# Nanobody variants against a Vibrio cholerae cGAMP phosphodiesterase

The target is the HD-GYP domain of 3'3'-cGAMP-specific phosphodiesterase 3 from Vibrio cholerae serotype O1. The site of interest combines helices and loops, with aromatic, aliphatic and charged side chains.

Target sequence: DDAYLECIVTAFGKIVDAKSPYTAGHSERVAVYTDLIARQLAISDADRIWLRRAALLHDIGKLGVSNAILDKPGKLDEAEWRAVQAHAAYTEQILYKLSPFKTLARMAGAHHEKLDGTGYPRGVNGDEISLMTRIITTADIFDALSAERPYRAAMPIDKALAIMEENLHTAIDPECFAALKKALNLLPDEYTQLPH

Starting nanobody (VHH, 123 residues): EVQLVESGGGVVQPGGSLRLSCAASGFILSTNNDYWYRQAAGIERELIASIKSDGTTDYVDSVKGRFTISRDNSENTMYLQMNSLRAEDTGLYYCASKEPKPGDFYHLYVTYWGQGTLVTVSS

Computed backbone of the complex, before any changes:
């Protein structure tokens, strides 16, 4: 039931995040940002529960990708890049086979699709990317920019937001971005350290 | 903090030389594709030179043979050696660096920009 689903989803999120030192807490932060955006967009309570679950599970496919690639502090070659991209397809495949999470499979697996059609795994156009996926994508990009990475130090929030603004309409839904900014302005200062 | 800082601009006579520097902090310059742009008054910013992560360089025709882009990986700094300067080279010079494909699944390729350094070529 719901209580057991929440335990399972939380545990998988922690397992995925534990795979790399650069992903500690990532899934949980993305889920928090996703819910904050969804609240600003007046997404129903019922839909927000499943959206949060999709956000927590969006990177489960990373379990199929080598740490040598995930933690590389430099340019990936073509084969390495294809291996990284596969995590989105793996996420969809894994979730599709898990009965309680089957409805999340496409939503979670599409989080790297771009509005201009240049994303992966399917390369779909913006019209085919649901609002729910667009919310997760916005949250995911925000965490990726503001967190430490193998090749780059953690970025101040205002710089991360400026970079995201440059990518509106290509990668990032403008309404989701506006919702993120509004939500961040309403947060207490201690929240900027992120929950753990 | 993540930033690019240009230096080396100034006033020089036609036929003179300047060396511009672009120092990066908070990220590794040599893993990116790196660029110099210039902007004359009232004109769009134009790409003039590039150095890719593999060391390959390229130049626009108007600067070929006069400008040389280089990178010192130990100093995390990129340079533009400008020789035989002309009045039309006057402008604000910017360095830029395009982030590689991220190793942890994001395909949003960040471009970092400097604030610019002014080069004036006049008698």

All structures and outcomes here are predictions from a model, and none has been checked at the bench. Numbering runs sequentially along each chain, without an antibody scheme.

Each mutant is made from, and compared with, the best design so far, called the incumbent. The first incumbent has no reliable pose on the target, so we cannot say what its residues touch.

## Mutant 1: tyrosine in place of Ser53, valine in place of Tyr106

The binder gains an aromatic ring in CDR2 and gives one up in CDR3. Predicted binding is as poor as the incumbent's. No trustworthy pose emerges, and neither change is kept.

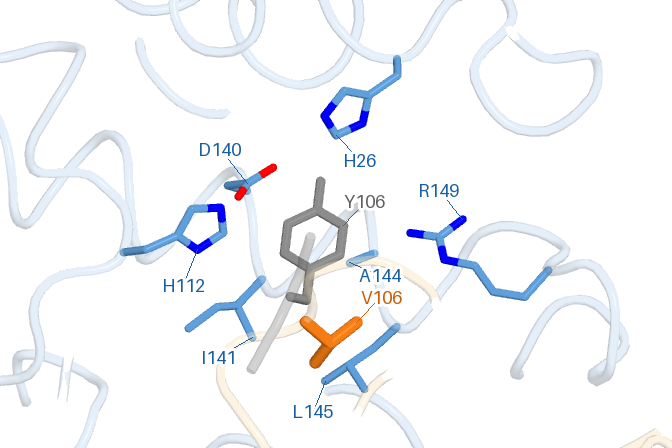
Valine (orange) in place of Tyr106 (gray), with target residues including His112, Asp140 and Ile141 in blue. Dashes in these pictures mark polar contacts in a single prediction; the text counts only contacts that most of the models share.

## Mutant 2: tryptophan in place of Gly26, glutamine in place of Tyr112

A flexible CDR1 glycine becomes bulky, and a CDR3 ring becomes a polar amide. The prediction: no change in binding. The nanobody's placement stays uncertain.

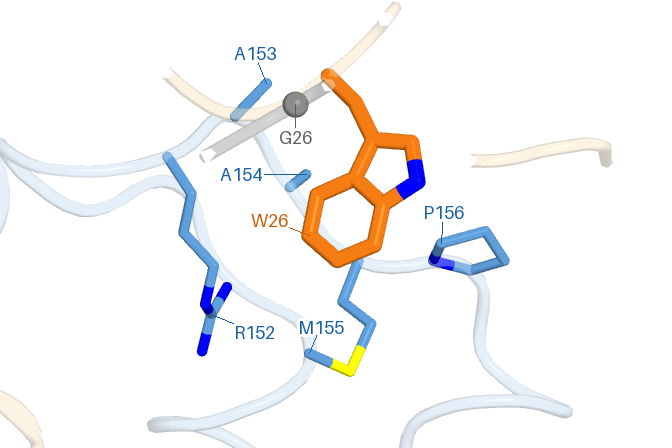
Tryptophan in place of Gly26, with target Arg152, Ala153 and Met155.

## Mutant 3: tyrosine in place of Glu99, tryptophan in place of Asp104, tyrosine in place of Val110

CDR3 trades two acids and a small hydrophobe for aromatics. Modelled affinity stays at the incumbent's low level. Extra aromatic surface at these positions is apparently not enough to anchor the loop.

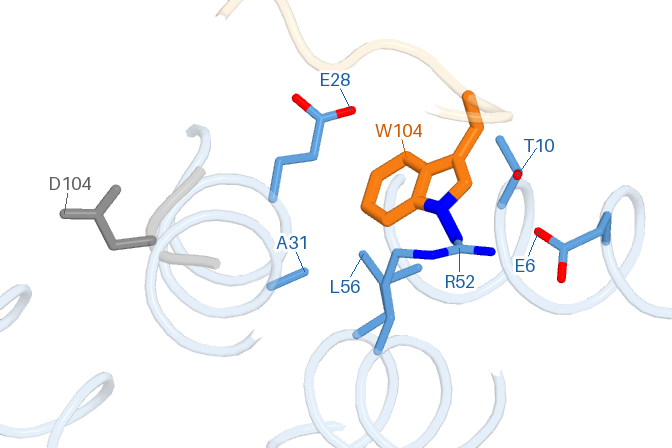
Tryptophan in place of Asp104, old binder overlaid on the new pose, with target Glu28, Arg52 and Leu56.

## Mutant 4: tryptophan in place of Tyr106, glutamine in place of Tyr112

One CDR3 ring grows and another is removed. This is probably a neutral pair, with computed binding still poor and no dependable contacts to interpret.

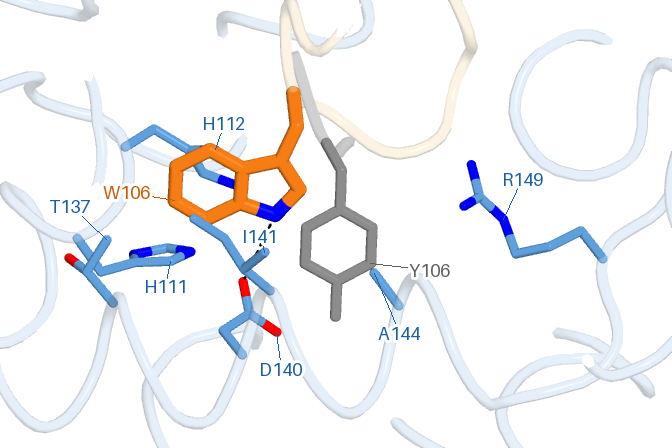
Tryptophan in place of Tyr106, with target His111, His112 and Asp140.

## Mutant 5: histidine in place of Phe105

A hydrophobic ring in the middle of CDR3 becomes smaller and more polar. This mutant's predicted binding is on par with the incumbent's. A tie between two designs that cannot be placed says little about the phenylalanine's value.

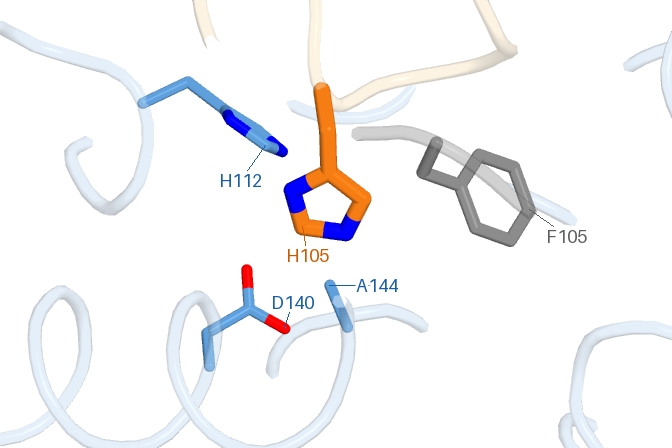
Histidine in place of Phe105, old binder overlaid, with target His112, Asp140 and Ala144.

## Mutant 6: glutamate in place of Gly26, threonine in place of Leu108

CDR1 acquires a negative charge, while CDR3 loses some hydrophobic bulk. The modelled result: no change in binding, and still no settled pose.

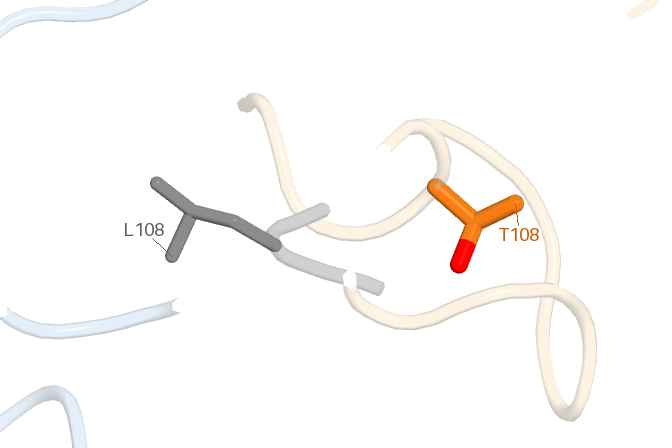
Threonine in place of Leu108, old binder overlaid, with no target residue near enough to draw.

## Mutant 7: methionine in place of Gly103, tryptophan in place of Tyr109, glutamine in place of Tyr112

These CDR3 changes bring a flexible hydrophobe, a larger ring and an amide. Expected affinity remains just as low, and the docking is too uncertain to explain why.

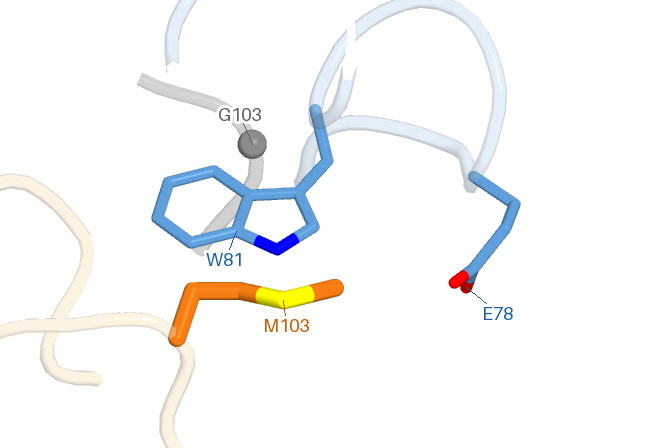
Methionine in place of Gly103, old binder overlaid, with target Glu78 and Trp81.

## Mutant 8: methionine in place of Ile28, glutamate in place of Thr31, tryptophan in place of Val110

Two branched CDR1 residues become longer, one of them acidic, and CDR3 gains an indole. The model suggests a neutral set, again without a credible pose.

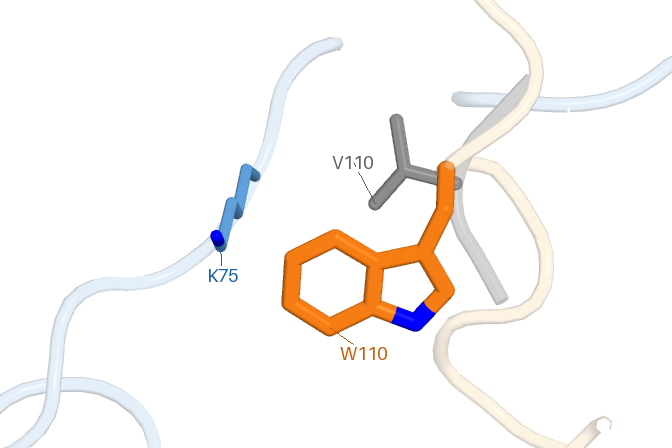
Tryptophan in place of Val110, old binder overlaid, with target Lys75.

## Mutant 9: phenylalanine in place of Asp104

A CDR3 carboxylate gives way to a nonpolar ring. This variant is predicted to bind as poorly as the incumbent, and its position on the target is unresolved.

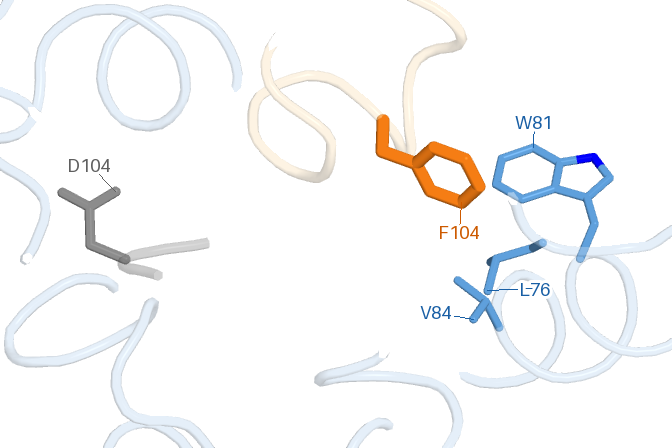
Phenylalanine in place of Asp104, old binder overlaid, with target Leu76, Trp81 and Val84.

## Mutant 10: tyrosine in place of Glu99, valine in place of Tyr109

CDR3 swaps an acid for a ring near its beginning and loses a ring further along. The computed verdict: no change in binding. With no firm pose here either, the starting design remains the incumbent.

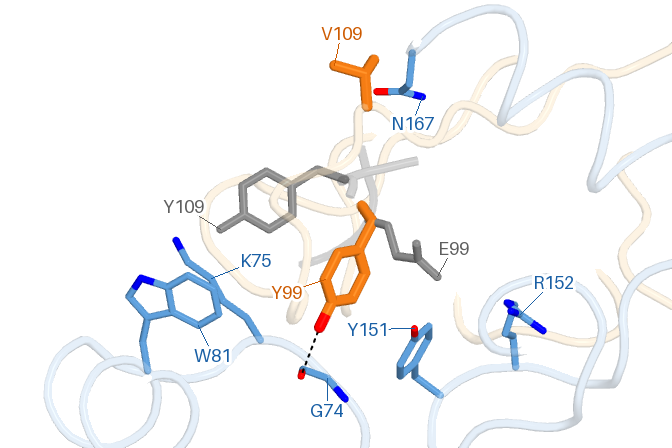
Tyrosine in place of Glu99 and valine in place of Tyr109, with target Lys75, Trp81, Tyr151 and Asn167.

## Mutant 11: arginine in place of Pro102, valine in place of Gly103

A turn-favoring Pro-Gly pair in CDR3, with no assignable contacts, becomes a long cation and a branched hydrophobe. Predicted affinity increases greatly, and both changes are carried forward.

There is now a pose worth reading. Arg102 hydrogen-bonds to the backbone of target Leu70 and Lys72 and lies against Leu76 and Tyr151, although it comes near the like charge of target Arg149. Val103 rests on target Leu145. The new side chains may supply anchors, or losing Pro-Gly may reshape the loop. Neither change can be credited alone.

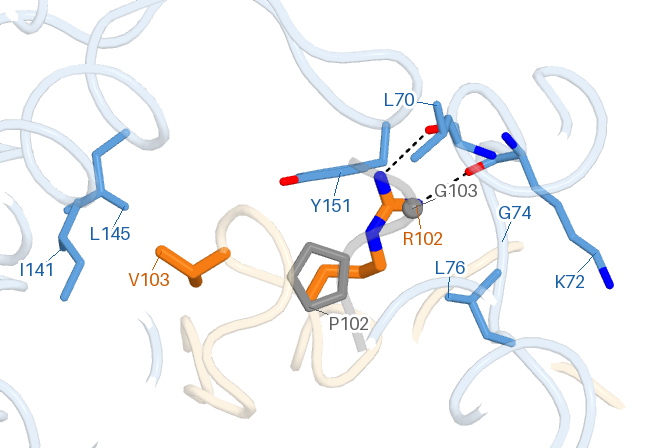
Arginine in place of Pro102 and valine in place of Gly103, with target Leu70, Lys72, Leu145 and Tyr151.

## Mutant 12: tryptophan in place of Leu108

In the incumbent, this CDR3 leucine sits against target Asn167 and Ala171. The mutant is predicted to be a far worse binder and is dropped.

The reliable pose disappears with this single change. A reasonable inference is that the indole is too large for the space leucine occupies.

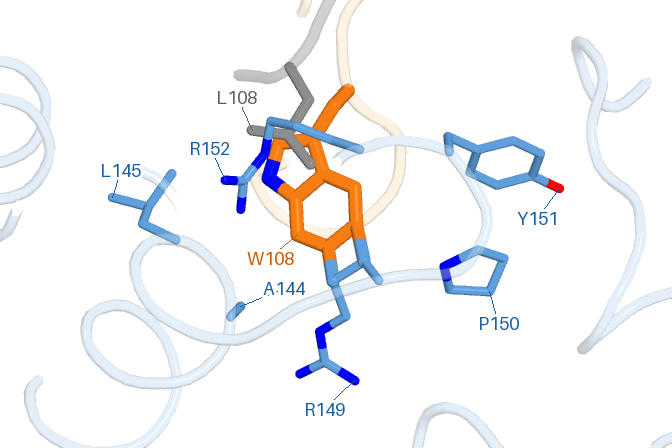
Tryptophan in place of Leu108, old binder overlaid, with target Leu145, Arg149 and Tyr151.

## Mutant 13: aspartate in place of Thr31, leucine in place of Pro100, proline in place of His107

Thr31 in CDR1 touches target Gly74. In CDR3, Pro100 touches target Gly74 and Lys75, while His107 leans on target Trp81 and hydrogen-bonds to Gln85. This variant's predicted binding is stronger than the incumbent's, so all three changes stay.

The pose shifts. Asp31 forms a salt bridge with target Lys75, Leu100 has no consistent partner, and Pro107 keeps the Trp81 contact while adding a backbone hydrogen bond to target Lys114. Val103 reaches target Ala144, and the backbones of binder Tyr109 and Thr111 bond to target Asn167 and Glu166, respectively. Binder Val2, Gly26 and Phe27 lose contacts. A better-seated CDR3 may outweigh those losses, though the responsible change is unclear.

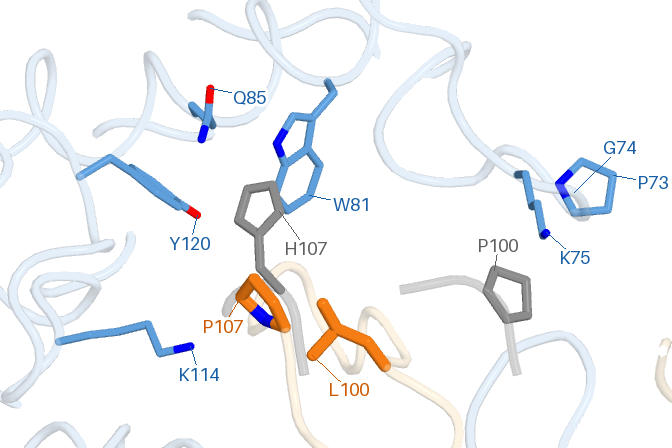
Proline in place of His107 and leucine in place of Pro100, with target Gly74, Lys75, Trp81 and Lys114.

## Mutant 14: arginine in place of Leu100, glycine in place of Pro107, histidine in place of Tyr109

Within CDR3, Leu100 has no lasting contact, Pro107 meets target Trp81 and Lys114, and Tyr109 bonds through its backbone to target Asn167. The prediction: a worse binder, so the incumbent stands.

Arg100 finds no partner either. The backbone bonds at 107 and 109 survive, but glycine has no side chain to offer Trp81. Binder Arg102, Val103 and Thr111 lose their respective contacts with target Trp81, Ala144 and Glu166, while the binder's N-terminus engages target Lys159 and Arg152. A looser CDR3 is a plausible cause, but the glycine is not tested alone.

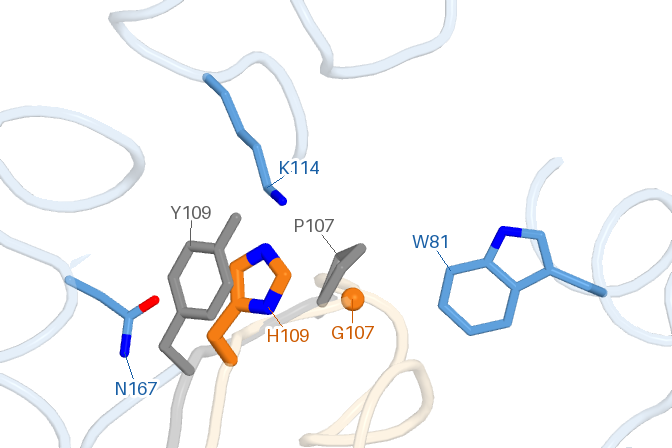
Histidine in place of Tyr109 and glycine in place of Pro107, with target Trp81, Lys114 and Asn167.

## Mutant 15: leucine in place of Arg102, isoleucine in place of Val103, proline in place of Phe105

In the incumbent's CDR3, Arg102 lies on target Trp81, and Val103 on target Ala144 and Leu145. Phe105 nestles among target Lys62, Leu70, Leu76, Trp81 and Val84, with a backbone bond to Tyr120. Modelled affinity decreases, and the changes are discarded.

Leu102 retains Trp81, and Ile103 retains only Leu145. Pro105 touches target Trp81, Val84 and His112 but loses Lys62, both leucines and the Tyr120 bond. Binder Tyr106 also lets go of target His111, although Asp104 and Leu108 pick up target Tyr151 and Leu145. Proline probably cannot fill the phenyl ring's space, but the other changes may contribute.

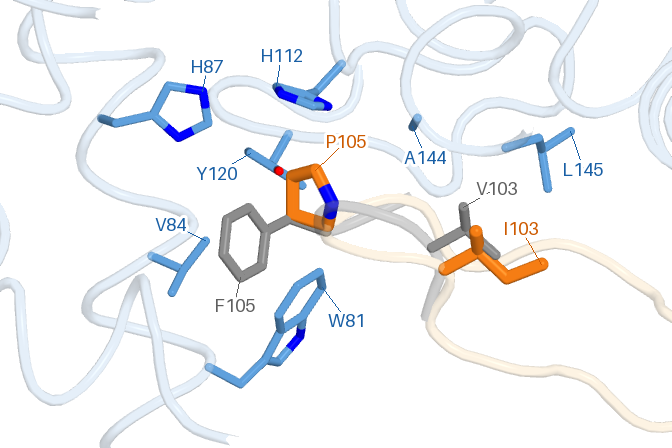
Proline in place of Phe105 and isoleucine in place of Val103, with target Trp81, Val84, Tyr120 and Leu145.

## Mutant 16: threonine in place of Ile28, proline in place of Tyr109

Ile28 in CDR1 has no regular target contact, and Tyr109 in CDR3 makes its backbone bond to target Asn167. The model points to a far worse binder, and neither change is kept.

Thr28 still has no steady partner and Pro109 preserves the bond, so the local contacts do not explain the drop. Elsewhere, binder Asp104 loses target Ala144 and its salt bridge with Arg149, and Arg102 leaves target Trp81 for the backbone of Lys72 and Gly74. Proline may distort CDR3, or threonine may disturb the nanobody's own packing.

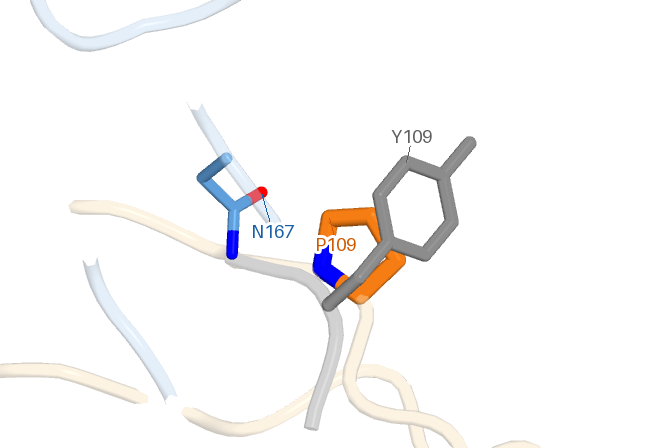
Proline in place of Tyr109, with target Asn167.

## Mutant 17: glutamate in place of Pro107

This CDR3 proline rests on target Trp81 and bonds through its backbone to target Lys114. Binding of the mutant is predicted to be stronger, and it becomes the incumbent.

Glu107 keeps both interactions. Binder Phe105 gains target His87 and Leu108 gains target Leu145, while Tyr106 stops packing against target His111. Proline's rigidity therefore seems unnecessary: glutamate's methylenes may cover Trp81 while letting neighboring residues settle. Its charge could suit Lys114, but no salt bridge between them is seen.

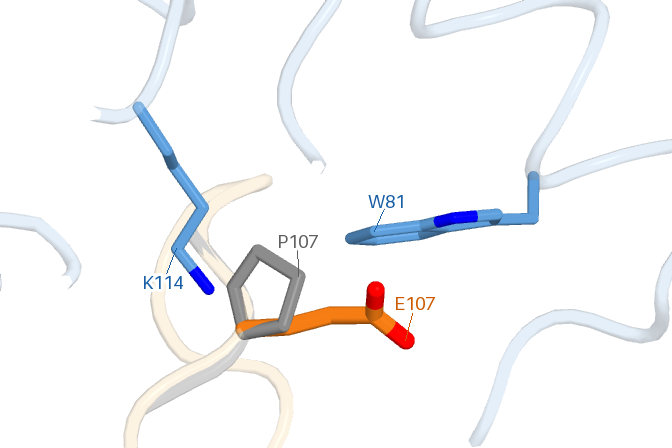
Glutamate in place of Pro107, with target Trp81 and Lys114.

## Mutant 18: valine in place of Arg102, glutamine in place of Asp104, tryptophan in place of Tyr106

In CDR3, Arg102 now pairs with target Glu78 and lies on Trp81, while Asp104 pairs with target Arg149 and touches Ala144. Tyr106 sits against target His112, Asp140 and Ile141, hydrogen-bonding to Asp140 and the His111 backbone. The prediction: essentially no change in binding, so the incumbent stays.

Both salt bridges go, but Val102 still touches Trp81 and Gln104 contacts Ala144 and Arg149. Trp106 keeps the Asp140 bond and spreads onto target His111 and Thr137, without the bond to the His111 backbone. Phe105 loses target His87 and its backbone bond to His112. Broader packing may offset these losses, or the salt bridges may be worth little.

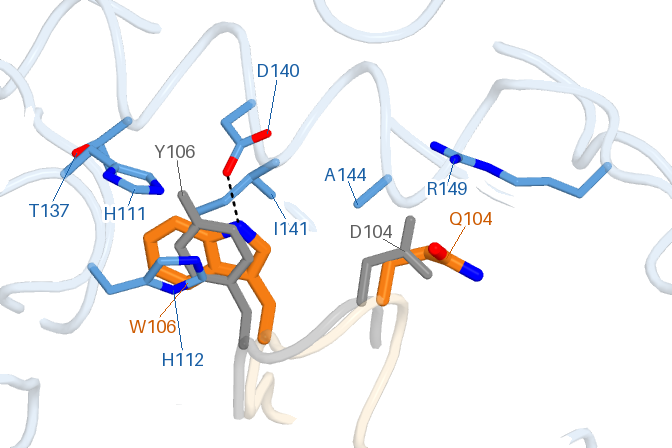
Tryptophan in place of Tyr106 and glutamine in place of Asp104, with target His111, Thr137, Asp140 and Arg149.

## The best design and what the target wants

Mutant 17 is the best overall: EVQLVESGGGVVQPGGSLRLSCAASGFILSDNNDYWYRQAAGIERELIASIKSDGTTDYVDSVKGRFTISRDNSENTMYLQMNSLRAEDTGLYYCASKELKRVDFYELYVTYWGQGTLVTVSS

It differs from the start by Asp31, Leu100, Arg102, Val103 and Glu107. Its predicted binding is far better, with moderate confidence in the interface.

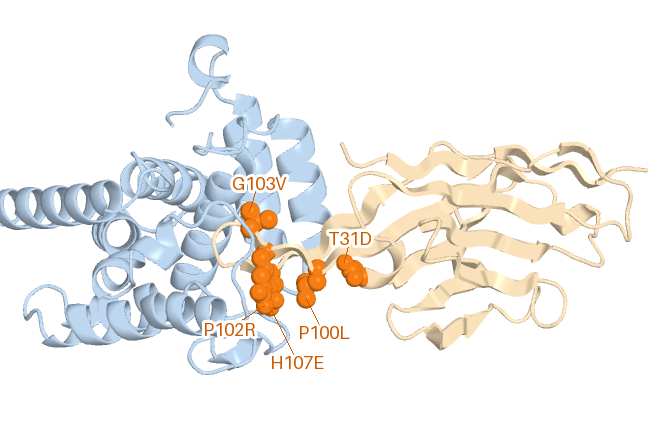
The whole final complex, with the target pale blue, the binder pale orange and side chains that differ from the start as orange spheres.

The predictions favor an interface carried by CDR3 positions 102 to 111. At its center, they favor a phenyl ring at 105 among target Lys62, Leu70, Val84 and His87, and an aromatic hydrogen-bond donor at 106 facing target Asp140. Modest aliphatic side chains suit the surrounding positions: Val103 on target Ala144 and Leu145, Leu108 on target Ile141, Leu145 and Asn167, and Val110 on target Ile163.

Positions 102 and 107 appear to want side chains that can lie on target Trp81, with glutamate preferred over proline at 107. Arg102 and Asp104 complement target Glu78 and Arg149, although those charges are replaceable when tryptophan comes in at 106. The backbone at 109 and 111 ties the loop to target Asn167 and Glu166, helped by the Thr111 hydroxyl.

The clearest thing to avoid is tryptophan at 108. The predictions also disfavor combinations containing proline at 105 or 109, or glycine at 107, though none of these is isolated. Adding aromatics to a binder without a settled pose brings no predicted benefit in this series.